Biochemist: What is the target, and where does the binder sit?

Structural biologist: It is an ArsR-type helix-turn-helix domain protein from Actinomycetes. The site is a helical stretch, with neighbouring strands and loops.

Biochemist: The target's sequence is: MNSEELLALLSAVGHAQRLRVIGELADGRLYVSELARRLGMSRPLLYMHLDRLEKAGLVVGRLELSEDGKALKYFELAPFELKLNVATVLAALQEDRSGAAPSEETGDVGGAVEPPSAKGPNDPRGTRT

The starting design, a 63-residue minibinder, is: DALEIFFEEIKEEFEKYGYTEKEIFKYYKETKKEFRKNLGNDEEAKEFLERFYEAILEYLEER

Co-folded model of the target and the binder:
């Protein structure tokens, strides 16, 4: 998990109403209308929170066809586990650097972050002697 | 995609019950008031409202 994904999770659970949404879904999927009724929340407010949770990977919207062909829309918890400590943060930051592809040794001017490069020397950023 | 689900649901409701343009914008204004009351100056709430306004304009142009 990179730091962007970690921040999305933390931002998603960092709101009391979104924690309540997660709590209602703990026992199974729900229609949005039923979820709104249980929470005492308007539909636009609930959808705003569901969007935030969905973007963080905490809930999934599902579509099922009713017998008359109408789309029945449910939300359910996505499987997730969050362990938050210093090691989690360091791992996320390290994944950010690994996602930028390993640098080739093309420049050693201090502080240079090597851009990712294709195989082979297609960028002759020579060292200065 | 929760926002697309919402936009489809609300457009279906506007169509089914024959909402006038005036009634649609009243619904939007009430939603905006509710977001400010419950969420304050949340930037994602502002983006939601902007996209909702755009979806309303598209609906009115299509019908």
């Amino acid at each position: 998990m990179n730091s962007e994904e970690l921040l999305a999770l933390l931002s998603a659970v960092g709101h009391a109403q979104r924690l309540r949404v997660i709590g209602e879904l703990a026992d199974g999927r729900l229609y949005v209308s039923e979820l709104a009724r249980r929470l005492g929340m308007s539909r636009p407010l609930l959808y705003m929170h569901l969007d935030r949770l969905e973007k963080a990977g905490l809930v999934v919207g599902r579509l099922e066809l009713s017998e008359d062909g109408k789309a029945l829309k449910y939300f359910e918890l996505a499987p997730f586990e969050l362990k938050l400590n210093v090691a989690t943060v360091l791992a996320a930051l390290q994944e950010d650097r690994s996602g930028a592809a390993p640098s080739e040794e093309t420049g050693d001017v201090g502080g240079a972050v090597e851009p990712p490069s294709a195989k082979g020397p297609n960028d002759p950023r020579g060292t200065r002697t | 995609d929760a926002l697309e689900i919402f936009f489809e649901e609300i457009k279906e409701e506007f169509e089914k019950y024959g909402y006038t343009e005036k009634e649609i914008f009243k619904y939007y204004k009430e939603t905006k008031k509710e977001f400010r009351k419950n969420l304050g100056n949340d930037e994602e709430a502002k983006e939601f409202l902007e996209r909702f306004y755009e979806a309303i304009l598209e609906y009115l142009e299509e019908r």

How should I read the results?

Structural biologist: Every structure and binding effect here is computed rather than measured. Each trial makes one swap in the best design so far and is compared with that design.

Biochemist: The first trial is I5N, in the binder's first helix. What happens?

Structural biologist: It is predicted to be neutral. I5 rests against the target's K73; asparagine keeps that contact and adds a hydrogen bond, while the binder's L39 loses touch with the target's M48. With no net gain, I5 stays.

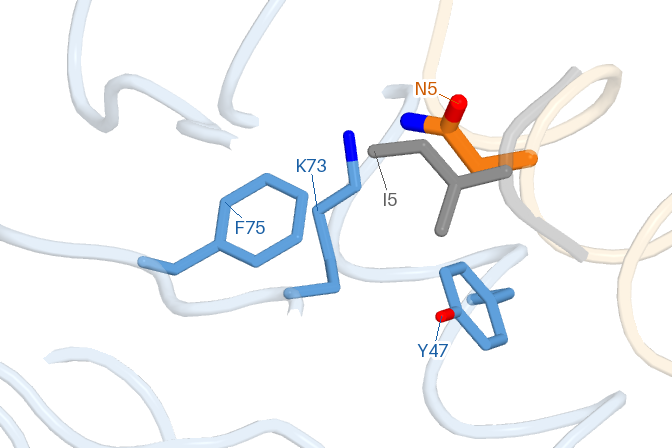
The I5N swap with target residues Y47, K73 and F75; in close-ups the old side chain is gray, the new one orange and the target's residues blue. These views use one predicted model apiece and draw its polar contacts as dashes; the discussion ignores those that don't recur across predictions.

Biochemist: And F35T, in the second helix?

Structural biologist: The score is about level, so F35 remains. Its ring covers the target's P44, L45 and M48, whereas threonine reaches only M48. The binder's L3 also picks up M48, perhaps offsetting the loss.

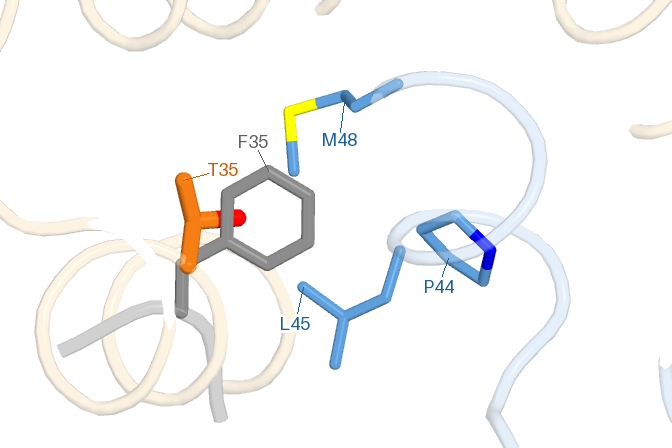
F35T with the target's P44, L45 and M48.

Biochemist: What about F35Y?

Structural biologist: That is predicted to bind worse and is dropped. The variant has no reliable placement on the target. Since the smaller threonine is tolerated, I suspect tyrosine's added hydroxyl finds too little room against this nonpolar patch.

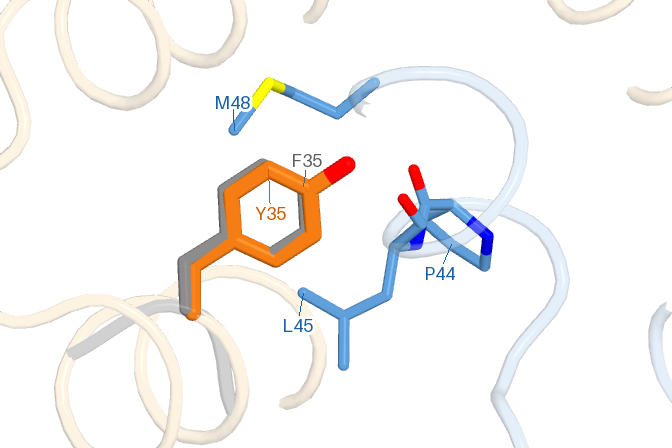
F35Y laid onto the earlier design's pose, with the target's P44, L45 and M48.

Biochemist: How does I10V fare in the first helix?

Structural biologist: It performs about the same in silico and is not kept. I10 only grazes the target's R43, and the shorter valine makes no consistent contact, so there seems little to lose.

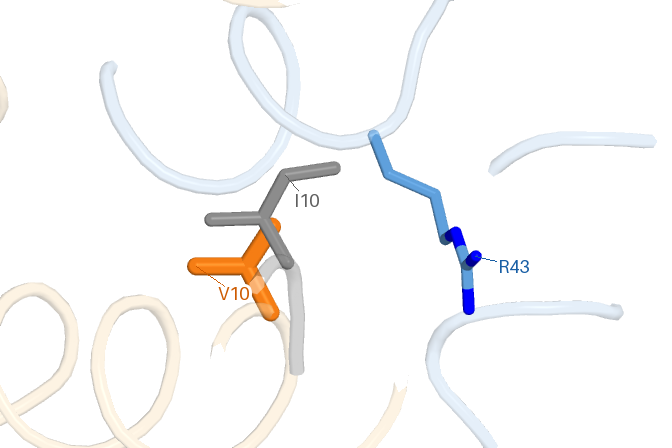
I10V with the target's R43.

Biochemist: What does T31P do in the second helix?

Structural biologist: It is expected to hurt badly, so T31 stays. Threonine lies against the target's P44; with proline, the docking becomes uncertain. Proline lacks the backbone hydrogen needed within a helix, so it probably distorts this one.

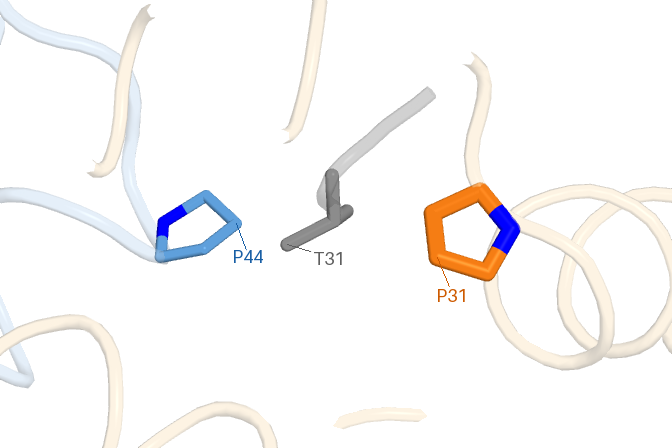
T31P laid onto the earlier design's pose, with the target's P44.

Biochemist: And F48L, in the third helix?

Structural biologist: It is far inferior by the score and is discarded. F48 presses against the target's P44 and M48, and the leucine variant yields no dependable complex. Leucine is also hydrophobic, so the ring's size or flat shape seems to matter.

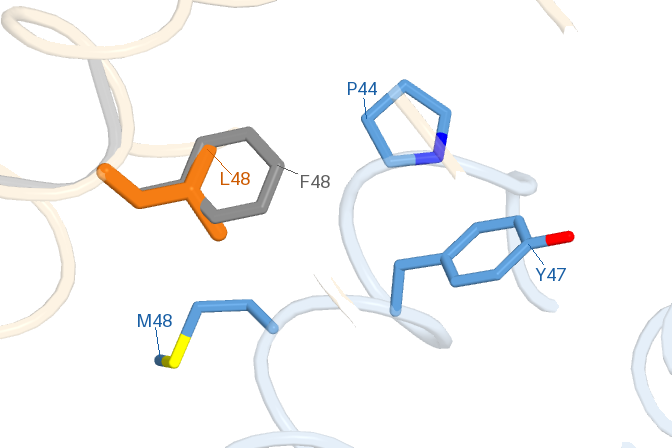
F48L laid onto the earlier design's pose, with the target's P44, Y47 and M48.

Biochemist: What comes of F6V, in the first helix?

Structural biologist: The prediction is neutral, and F6 stays. Phenylalanine meets the target's P44 and Y47, while valine meets R43 and Y47. The binder's I10 takes up P44, and its E34 and N38 gain backbone-mediated hydrogen bonds with the target's S42 and H15, respectively. Its D1 moves clear of the target's acidic D51, but its E44 loses packing against the target's R52. These changes may roughly balance.

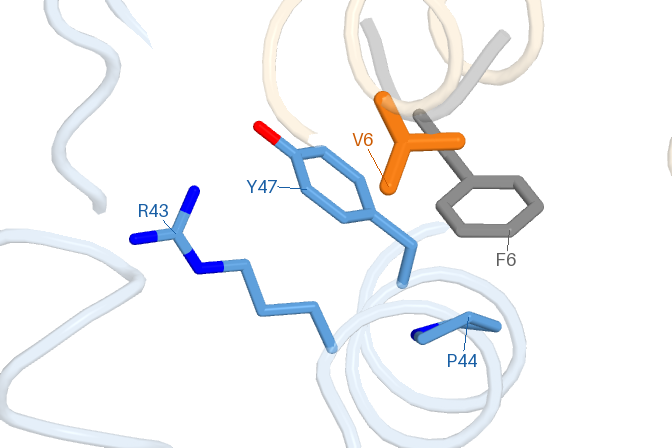
F6V with the target's R43, P44 and Y47.

Biochemist: How about E44D, in the third helix?

Structural biologist: It outperforms the starting design in silico and becomes the best design so far. Both acids lie against the target's R52 and form a salt bridge with it, but aspartate also touches the target's M48. The binder repositions, bringing its E9 against the target's K73. The shorter side chain may allow a closer fit while preserving the charge pair.

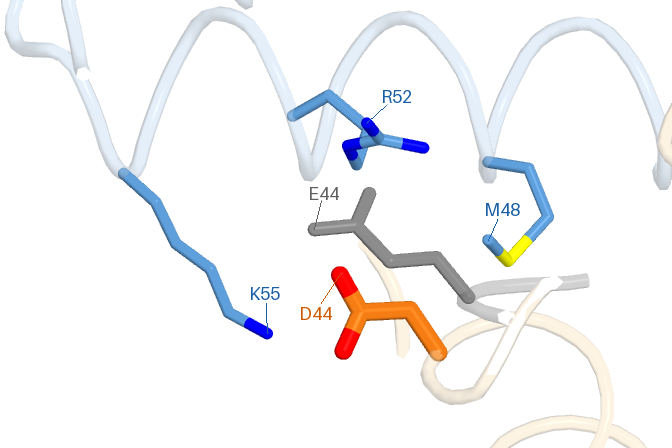
E44D with the target's M48, R52 and K55.

Biochemist: What about D42Y, in the loop just before that helix?

Structural biologist: It is predicted to be strongly deleterious and is set aside. The binder's D42 also forms a salt bridge with the target's R52, and the tyrosine variant cannot be placed with confidence. Losing the charge is a likely cause, though a bulky ring could also disturb the loop.

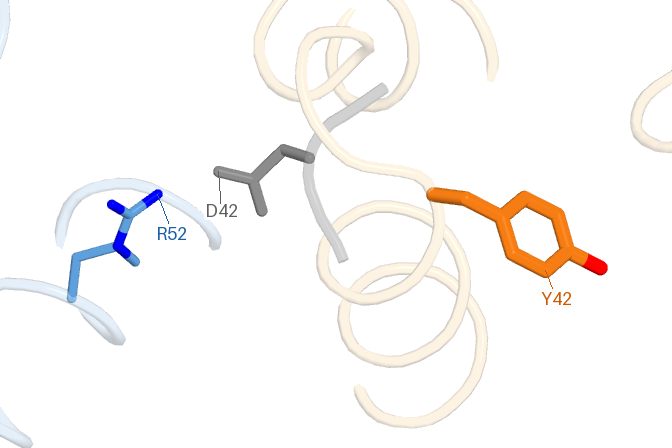
D42Y laid onto the earlier design's pose, with the target's R52.

Biochemist: Back at the binder's position 6, what does F6E do?

Structural biologist: It underperforms severely in silico, so F6 remains. No trustworthy arrangement emerges once glutamate replaces the ring beside the target's P44 and Y47. Valine is tolerated here, which suggests the trouble is burying a charge rather than losing the ring.

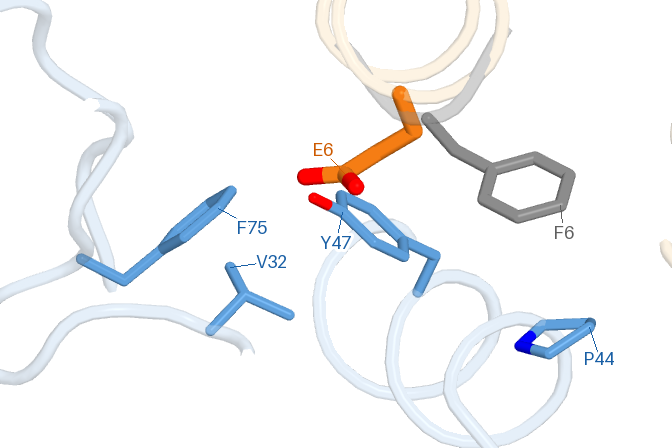
F6E laid onto the earlier design's pose, with the target's V32, P44, Y47 and F75.

Biochemist: And L3R, near the start of the first helix?

Structural biologist: It is predicted to bind far worse and is dropped. L3 leans on the target's D51, so arginine might seem a natural partner, yet the modelled complex becomes unreliable. That contact doesn't explain the result; perhaps a long, charged side chain cannot fit leucine's space.

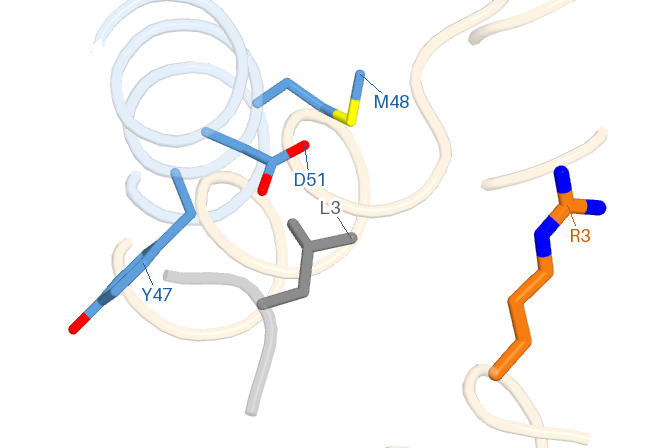
L3R laid onto the earlier design's pose, with the target's Y47, M48 and D51.

Biochemist: What happens with I5F?

Structural biologist: It is superior by the score and joins E44D in the best design so far. By now, I5 touches the target's Y47, K73 and F75. As the binder resettles, phenylalanine keeps those and reaches the strand residues G61, R62 and L63. A broad ring probably fills this surface more fully than isoleucine or asparagine can.

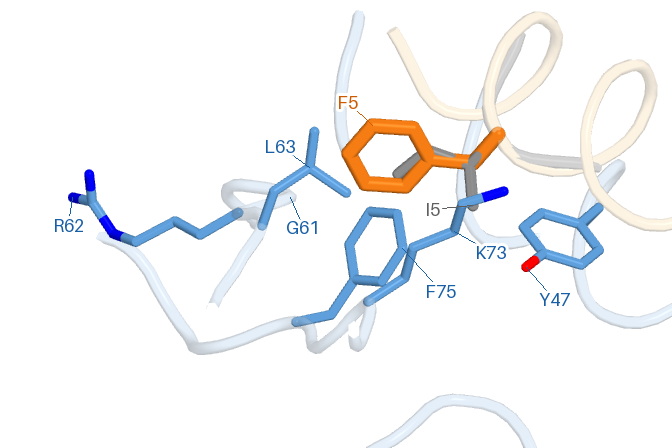
I5F with the old binder laid onto the new pose, showing the target's Y47, G61, R62, L63, K73 and F75.

Biochemist: And D1S, at the binder's N-terminus?

Structural biologist: It is expected to help and is carried forward. D1 now sits near the target's E54, and both are negative; uncharged serine merely brushes that residue. The binder also adjusts, and its A45 meets the target's M48. Relief of repulsion is the likely benefit.

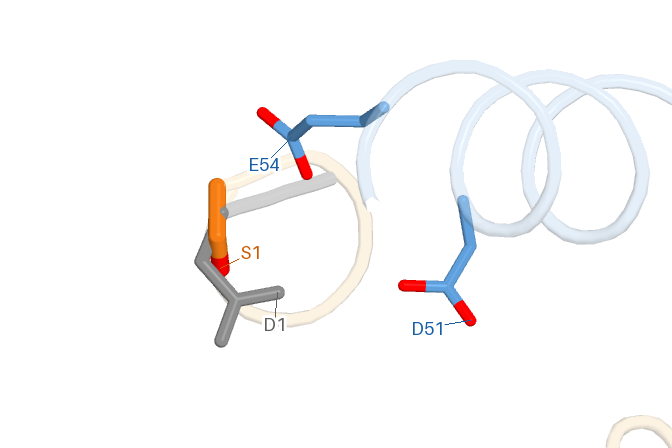
D1S with the target's D51 and E54.

Biochemist: How does T31V do in the second helix?

Structural biologist: It is predicted to bind about equally well, so T31 stays. Valine has much the same shape and keeps the contact with the target's P44, although the binder moves and its Y27 loses that residue. Threonine's hydroxyl appears dispensable, which fits a backbone explanation for the proline result.

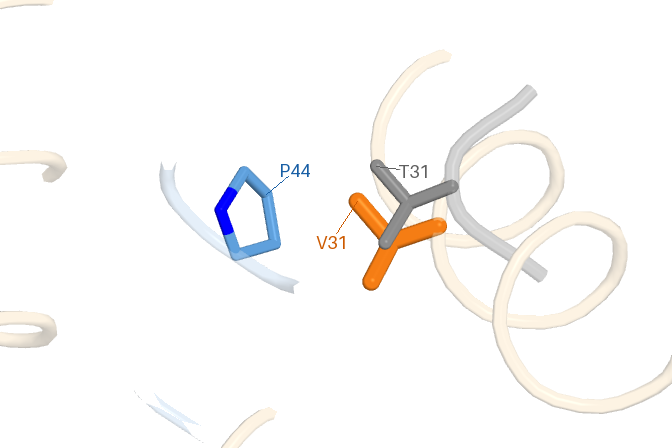
T31V with the target's P44.

Biochemist: What about its neighbour, K32R?

Structural biologist: No real change is expected, and K32 is retained. The binder's position alters, but neither side chain consistently touches the target, and the charge is the same.

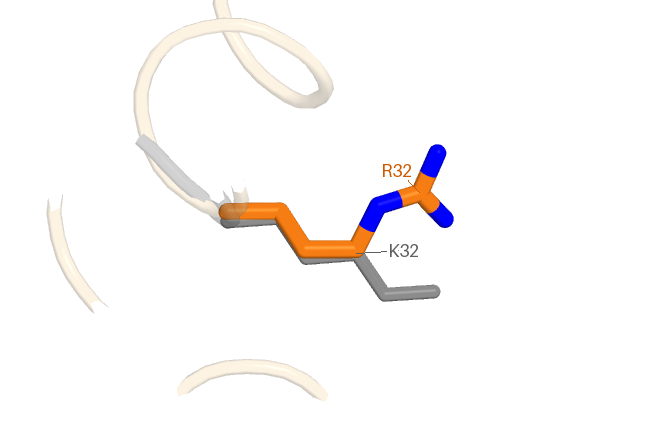
K32R, with no target residue close enough to be drawn.

Biochemist: And R51K, in the third helix?

Structural biologist: It is about even by the score and is not adopted. The binder's R51 has no lasting target contact. Lysine comes near the target's K55, another positive charge, with no evident penalty.

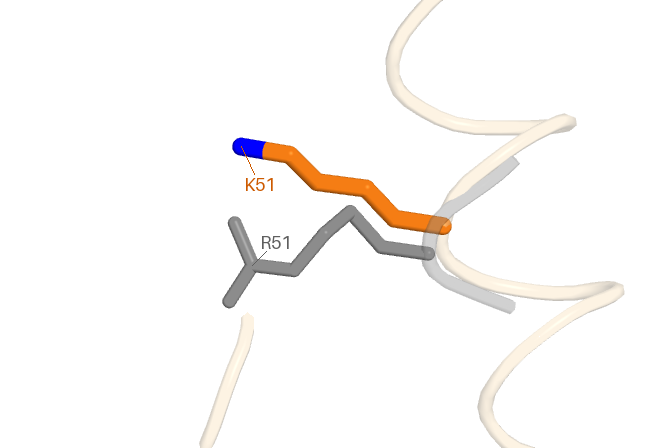
R51K, with no target residue close enough to be drawn.

Biochemist: Which design is best overall?

Structural biologist: The one carrying E44D, I5F and D1S. It is predicted to bind far better than the start, with a confidently modelled interface.

Its sequence is: SALEFFFEEIKEEFEKYGYTEKEIFKYYKETKKEFRKNLGNDEDAKEFLERFYEAILEYLEER

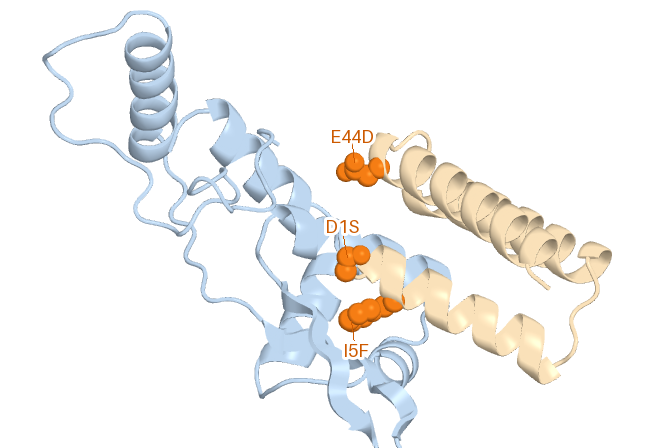
The whole final complex, with the target pale blue, the binder pale orange and the side chains that differ from the start as orange spheres.

Biochemist: So what does this target want from a binder?

Structural biologist: The predictions favor a nonpolar centre with acids around it. The binder's F6, F35 and F48 cover the target's P44, L45, Y47 and M48, while its F5 extends onto the strands. Rings are favored at binder positions 5 and 48, and leucine over arginine at 3. Valine is tolerated at 6 and 31, and threonine at 35.

At the edges, they favor the binder's D42 and D44 facing the target's R52, and an uncharged first residue near the target's E54. The binder's E9 and E13 pair with the target's R43, though no trial tests them. They count against proline at binder position 31, glutamate at 6, leucine at 48, and tyrosine at 35 or 42.